Target, a TusA-related sulfurtransferase: MSPESPEPTEPPDQPEPPVVDARGLRCPLPVIRLAQAAKDLPAGALVEVWATDPAARADVPAWCRMRGHELVATTELDQGTDGAHTAYRVRLGG

Starting binder, a nanobody (VHH): QVQLQESGGGLVQAGGSLRLSCAASRSISNVKSSNWYRQPPGMQRELVATISSDGTTNYADSVKGRFTISRDRARNTVYLQMNSLKPEDTGVYYCNALIRSPRSGLVYKYWGQGTQVTVSS

Here is the predicted structure of the unmutated complex.
Amino acid sequence: MSPESPEPTEPPDQPEPPVVDARGLRCPLPVIRLAQAAKDLPAGALVEVWATDPAARADVPAWCRMRGHELVATTELDQGTDGAHTAYRVRLGG
Amino acid sequence: QVQLQESGGGLVQAGGSLRLSCAASRSISNVKSSNWYRQPPGMQRELVATISSDGTTNYADSVKGRFTISRDRARNTVYLQMNSLKPEDTGVYYCNALIRSPRSGLVYKYWGQGTQVTVSS
């Protein structure tokens, strides 16, 4: 079944996960926002949360353990000299 | 679905200039930021320049003063003007857009296919 668009729909290839942008928010808000997003995503889906509060470094892994999710990567996304944030990439469990 | 296409790459001598373009397949009103990355041969992809929705720009230290990111909203195109090119600027340049879904509030990342830039000495 082809879409009516003049361009073919490219099948999803391990797409970049959607992002919960929680930069500038303090604990516990980054995990709350991540949890809210997770409710609308299927098991097996990837999602990222971006956070600047250092408490998220403990909070995101703890939430993953409690909910049966997998923390698959922790990455600094800002490659410049200053503004740091951390990206937590999570695979949702079932 | 948004598709991004880079153009403007090529072979240029050191000291020369190139202007890269990143055209979006349609107008996008919810762009959080547009970005240029590059991947030098045998190295990891690195951020080069960013332009945010409010027009704020940021650059990697290695390109400050030589590269300029800009945007033409009417043409759905983001540019990277590269001046005073050096051999170490050689690599595949990728454009990237961060787009917020108005429905979910989630941010989605879209990438172009890349354009080769080769700077000879």

Residues are numbered sequentially along each chain, without an antibody numbering scheme. The site on the target centers on a proline-rich loop containing E16, P17 and P18, the strand V19–D21 that follows, and the strand residues E48, W50 and R89. The binder meets it mainly through CDR3, with further contacts from K32 in CDR1 and the framework residues L47 and W111.

Every structure here is computed, and every gain, loss or tie is a computational estimate rather than a measurement. Each design is made from, and compared with, the working design: the best so far, initially the starting binder.

## Design 1: V107W/K109R

What happens when CDR3 takes two larger side chains, V107W/K109R?

Result: Predicted affinity is lower. Binder V107 forms a backbone-to-backbone hydrogen bond with target V19. Binder K109 lies against target E16 and V19 and makes salt bridges to E16 and E48, close to the like-charged R89. The variant has no reliable pose. Tryptophan may crowd the backbone pairing, but this design cannot separate the two swaps.

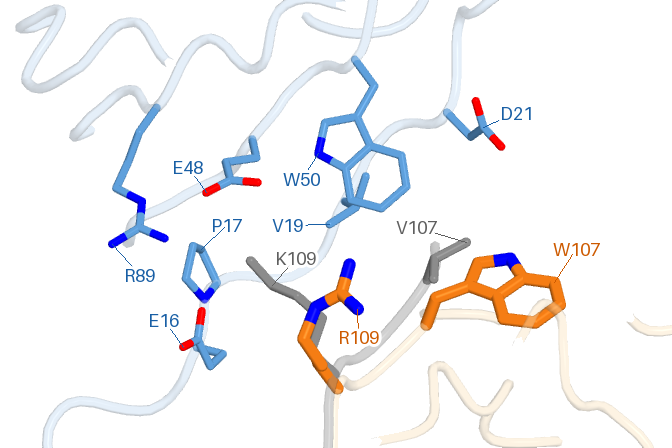
V107W/K109R laid onto the earlier pose, with old side chains gray, new ones orange, and target residues including E16, V19 and E48 blue. Here and below, any dashes link polar atoms that lie close in one sampled model; the discussion ignores those that don't recur across predictions.

## Design 2: L106I/K109R

How does the conservative CDR3 pair L106I/K109R fare?

Result: It is predicted to bind far more weakly. Binder L106 rests against target P18 and V20, next to the backbone pairing. Isoleucine keeps the hydrophobic character and arginine keeps the charge at 109, yet the complex cannot be modelled with confidence. Either swap, or their combination, could be responsible.

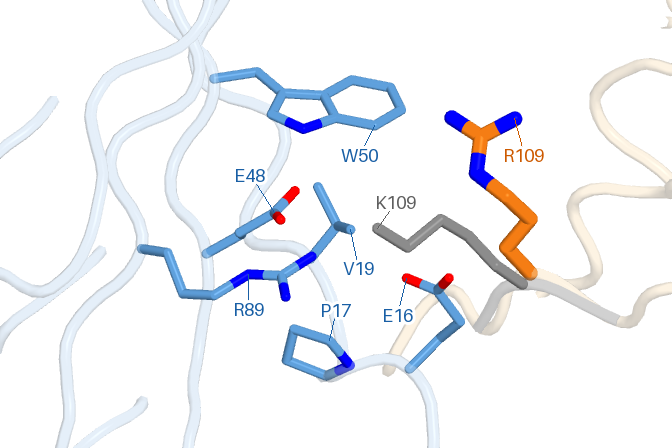
K109R laid onto the earlier pose, with target E16, E48, W50 and R89.

## Design 3: Y108G

What does removing a CDR3 side chain with Y108G do?

Result: Predicted affinity is much lower. Binder Y108 lies against target P18, a favorable pairing of aromatic and proline rings. Glycine offers no such surface and makes the backbone more flexible, either of which could explain why no dependable pose emerges.

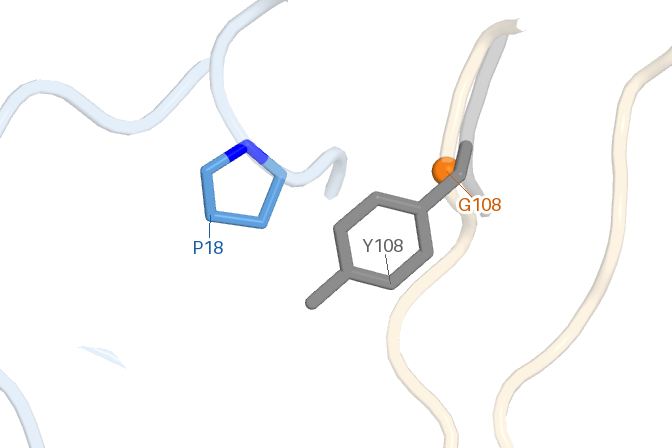
Y108G with target P18.

## Design 4: L106I

What is the effect of L106I by itself?

Result: The design is predicted to bind worse, and its placement is uncertain. Isoleucine has leucine's size but branches nearer the backbone, so the fit against target P18 and V20 probably depends on shape as well as hydrophobicity.

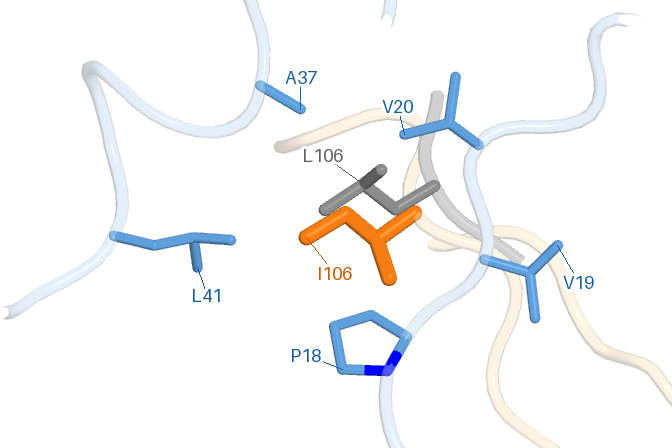
L106I laid onto the earlier pose, with target P18, V19 and V20.

## Design 5: L98W

How does the binder respond to an aromatic ring early in CDR3, L98W?

Result: Much weaker binding is predicted. Binder L98 sits against target W50. Two tryptophans can stack, but no trustworthy pose is found here, suggesting that the space beside W50 does not accommodate a second large ring.

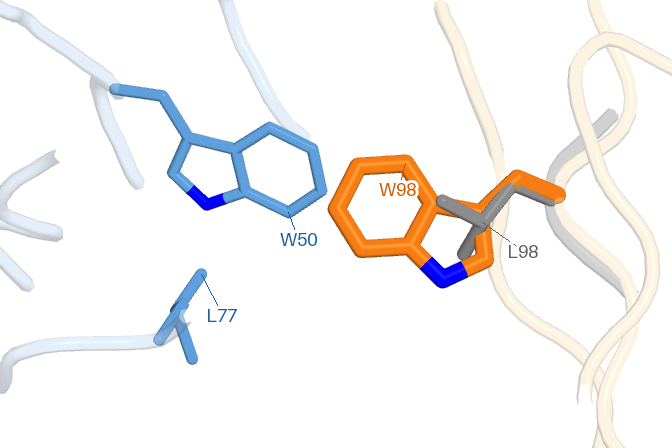
L98W laid onto the earlier pose, with target W50 and L77.

## Design 6: V107I

What does one extra carbon, V107I, change?

Result: Predicted affinity is about the same. Binder I107 keeps the backbone hydrogen bond to target V19 and also touches D21. The pose shifts, bringing binder L47 against target G80. These added contacts yield no evident gain, and the working design stays as it is.

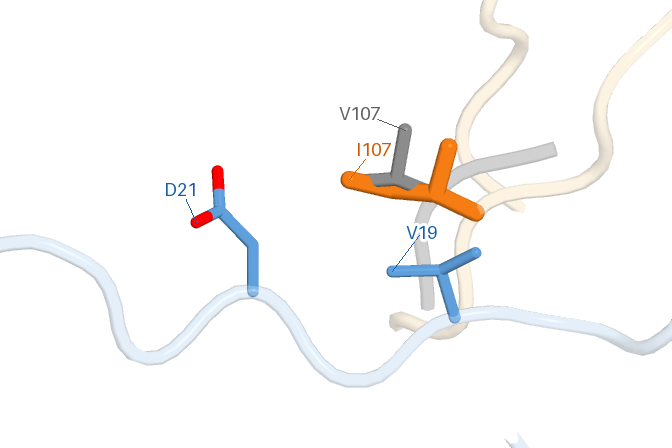
V107I with target V19 and D21.

## Design 7: L106K/K109L

What if a leucine and a lysine trade places, as L106K/K109L?

Result: The binder is predicted to bind far worse, with no credible pose. The swaps put a charge where leucine met the nonpolar target P18 and V20, and remove the charge that paired with target E16 and E48. Both are plausible liabilities, though their shares are unknown.

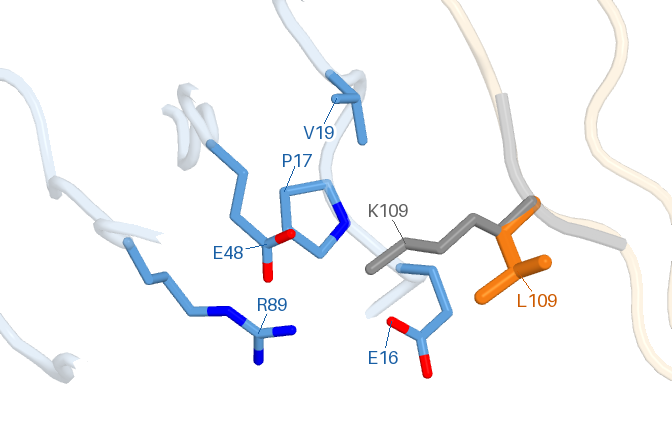
K109L laid onto the earlier pose, with target E16, V19, E48 and R89.

## Design 8: V107T/Y108Q

How do two neutral polar residues, V107T/Y108Q, perform?

Result: Predicted affinity is essentially unchanged, and the pair is not carried forward. In a shifted pose, binder T107 retains the backbone bond to target V19 and also leans against that residue, while binder Q108 still meets target P18. At least alongside threonine, position 108 can do without a ring.

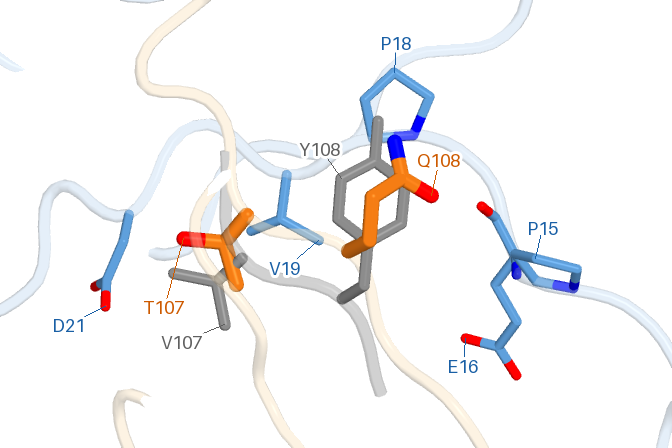
V107T/Y108Q with target P18, V19 and D21.

## Design 9: K109N

What follows from putting a short amide in place of lysine, K109N?

Result: Predicted affinity is far lower, and the binder cannot be placed reliably. Asparagine has neither the charge nor the reach with which binder K109 bridges target E16 and E48. Those salt bridges appear to matter more than any relief from repulsion by target R89.

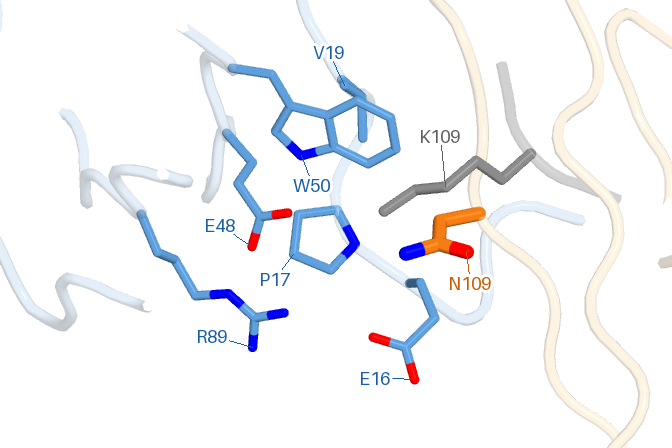
K109N with target E16, E48 and R89.

## Design 10: L98V/Y108R

How does L98V/Y108R affect the interface?

Result: This design is predicted to bind much more weakly. Valine shortens the binder side chain that reached target W50, while arginine replaces the ring against target P18 with a flexible, charged group. With two swaps and no well-defined pose, the loss cannot be assigned to either.

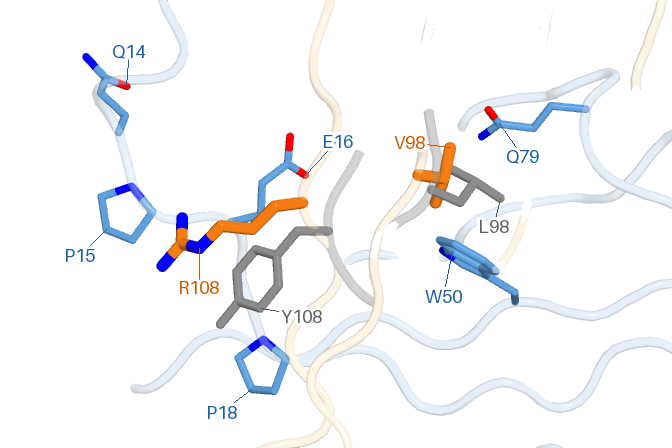
L98V/Y108R with target E16, P18 and W50.

## Design 11: L98I

What happens with leucine's isomer at position 98, L98I?

Result: Binding is predicted to be far worse, and the pose is unresolved. Equal volume is not enough. Together with the tryptophan and valine designs, this suggests that leucine's particular shape suits the contact with target W50, or the CDR3 conformation behind it.

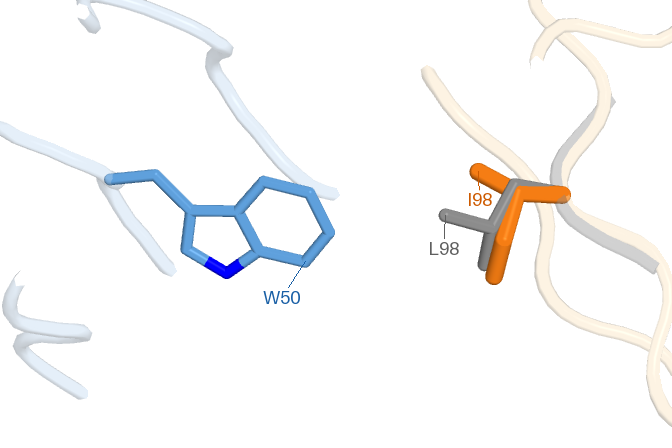
L98I laid onto the earlier pose, with target W50.

## Design 12: Y108A

What does trimming tyrosine to a methyl group, Y108A, do?

Result: Predicted affinity is much lower, again without a reliable model of the complex. Alanine restrains the backbone more than glycine, so flexibility is unlikely to be the whole explanation for Y108G. Binder position 108 seems to need enough side chain to cover target P18, as tyrosine and glutamine have.

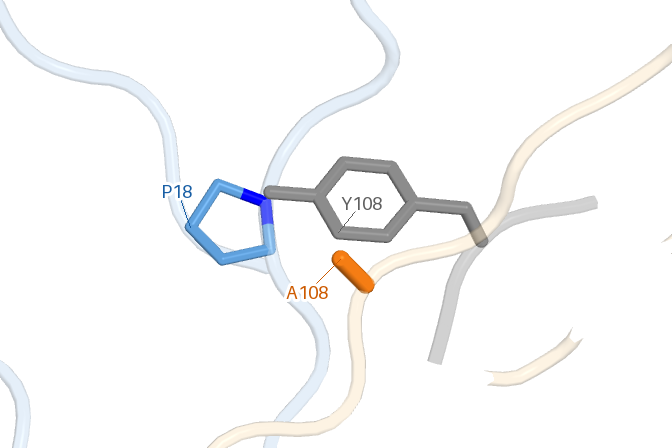
Y108A with target P18.

## Design 13: V107R

How does a positive charge, V107R, fare near target D21?

Result: The variant is predicted to bind far more weakly, with no convincing pose. The backbone bond to target V19 survives with valine, isoleucine and threonine, all compact and uncharged. Arginine could in principle pair with D21, but its length or charge may disturb this spot, where binder K32 already engages D21 and target R23 is nearby.

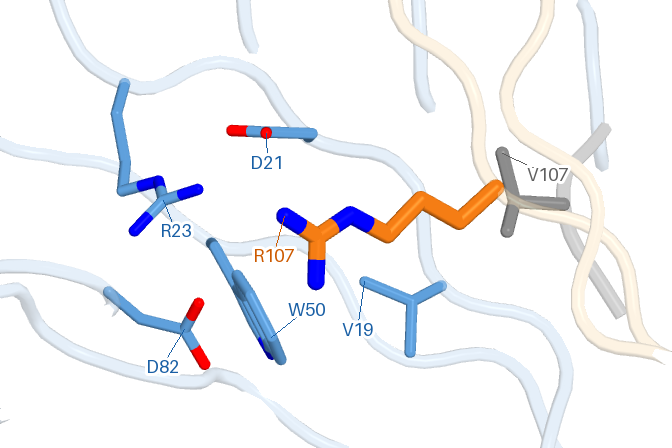
V107R with target V19, D21 and R23.

## Design 14: K109R

What does K109R do on its own?

Result: Predicted affinity is higher, and this becomes the working design. Binder R109 keeps the contacts with target E16 and V19 and the salt bridges to E16 and E48, while remaining near R89. It adds a contact with target W50 and a hydrogen bond to the backbone of P17. The pose shifts, and binder N58 meets target T81.

Arginine's broad, flat guanidinium group probably helps by reaching more partners than lysine's amine. Designs 1 and 2 carried the same swap, so its benefit depends on the neighboring residues.

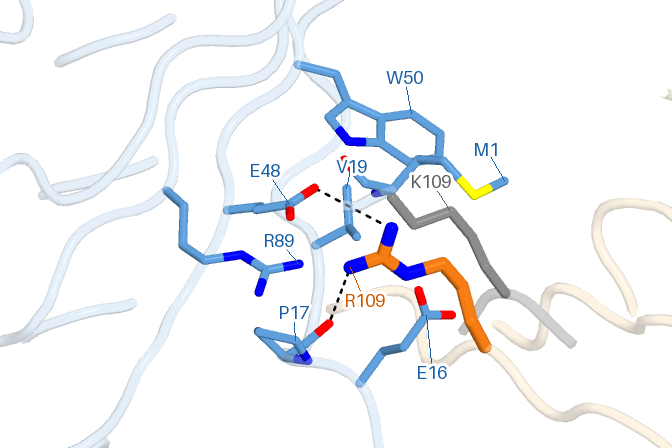
K109R with target E16, P17, V19, E48, W50 and R89.

## Design 15: Y108I

With R109 in place, what is the effect of Y108I?

Result: Much worse binding is predicted, and no pose can be trusted. Hydrophobicity alone does not seem to satisfy target P18. Tyrosine and glutamine both extend farther and end in flat, polar groups, whereas isoleucine carries its bulk near the binder's backbone.

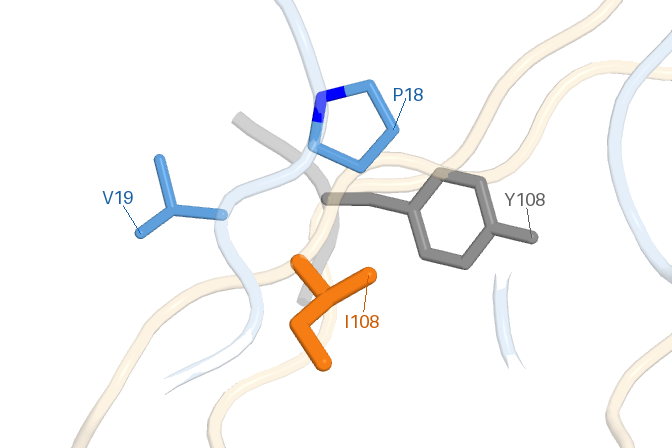
Y108I with target P18 and V19.

## Design 16: V107L

How does V107L compare with the working design?

Result: Predicted affinity is comparable, so the swap is not kept. Binder L107 preserves the backbone bond to target V19 and brings its side chain against V19 and D21. Meanwhile, binder K32 loses its salt bridge to target D21, so gains and losses may cancel.

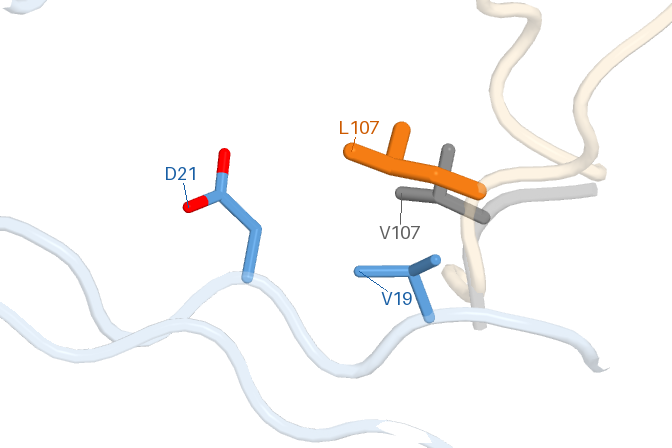
V107L with target V19 and D21.

## Design 17: R103S/V107L

What happens with the CDR3 pair R103S/V107L?

Result: It is predicted to bind far more tightly and becomes the working design, retaining R109. Binder L107 keeps the backbone bond to target V19 and touches D21. In the framework, binder L47 gains a contact with target D78, and binder Y94 one with target E10. Binder K32 no longer sits close to the like-charged target R23, and binder N58 leaves target T81.

Since V107L alone made little difference, R103S appears to matter, either by itself or together with leucine. Neither arginine nor serine at 103 makes a steady target contact, so direct contacts do not explain its role. An effect on the shape of CDR3 is possible.

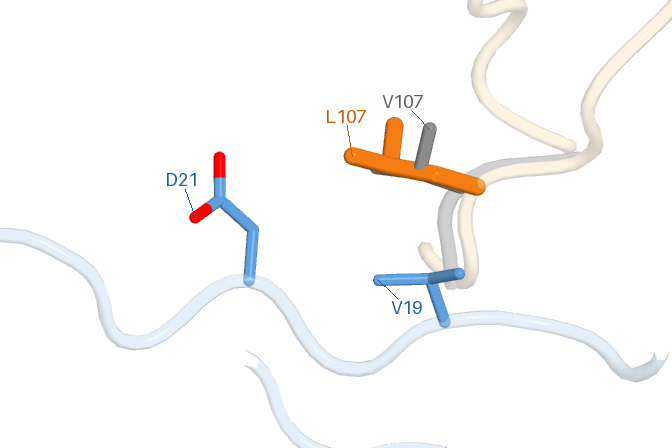
V107L with target V19 and D21.

## Design 18: V31I/K32Y

How does the CDR1 pair V31I/K32Y perform?

Result: Predicted affinity stays about level, and the working design stands. Binder position 31 has no steady target contact before or after. Binder Y32 replaces the salt bridge to target D21 with a hydrogen bond and close packing, apparently a fair exchange. Binder L107 trades its contact with target D21 for one with V19, and binder Y94 loses target E10.

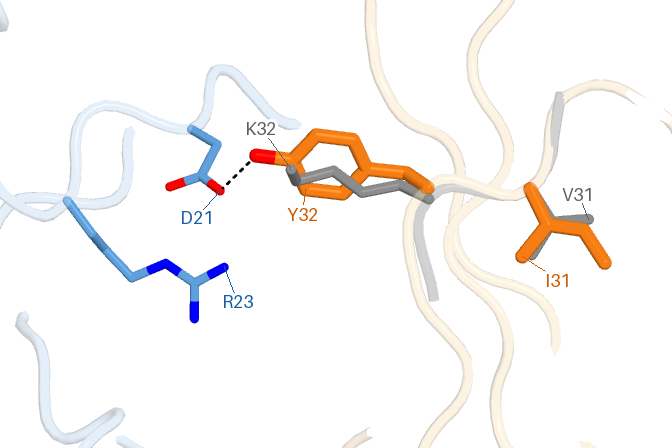
V31I/K32Y with target D21 and R23.

## Design 19: N30S

What does N30S, a small change in CDR1, do?

Result: The design is predicted to bind much worse. Neither residue at binder position 30 touches the target steadily, yet the pose shifts. Binder L47 loses target D78, binder Y94 loses target E10, and binder R109 loses its hydrogen bond to the backbone of target P17. Asparagine may support the binder's loop structure, but the contacts do not show how.

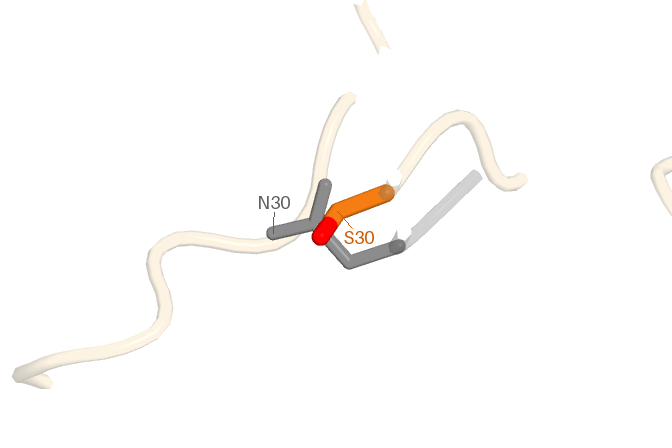
N30S, with no target residue close enough to be drawn.

## What this target wants from a binder

The best overall is design 17, which carries R103S/V107L/K109R and is predicted to bind far better than the starting binder.

Its sequence: QVQLQESGGGLVQAGGSLRLSCAASRSISNVKSSNWYRQPPGMQRELVATISSDGTTNYADSVKGRFTISRDRARNTVYLQMNSLKPEDTGVYYCNALIRSPSSGLLYRYWGQGTQVTVSS

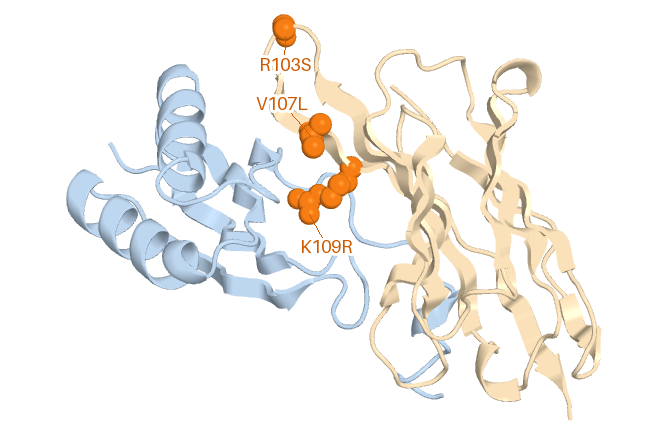
The whole final complex, with the target pale blue, the binder pale orange, and side chains that differ from the start as orange spheres.

In its confidently modelled interface, the framework extends the CDR3 contacts. Binder Y37 hydrogen-bonds to target D78, Y94 to the backbone of target P8 and E10, and W111 to target E16. These framework positions were not varied.

The predictions favor a CDR3 that pairs its backbone with target V19 and holds a long, positive side chain at 109, preferably arginine, between target E16 and E48. They favor leucine at 98 against target W50 and at 106 against P18. Position 108 appears to need an extended, uncharged side chain over P18: tyrosine, or glutamine alongside T107. Position 107 tolerates small to medium uncharged residues. The largest predicted gain combines leucine there with serine at 103. Toward target D21, binder position 32 accepts lysine, or tyrosine alongside I31.

The predictions argue against removing the charge at 109, replacing either leucine at 98 or 106 even with isoleucine, and placing glycine, alanine or isoleucine at 108. They also disfavor arginine, and probably tryptophan, at 107. Finally, they favor keeping N30, which matters to predicted binding despite making no steady contact with the target.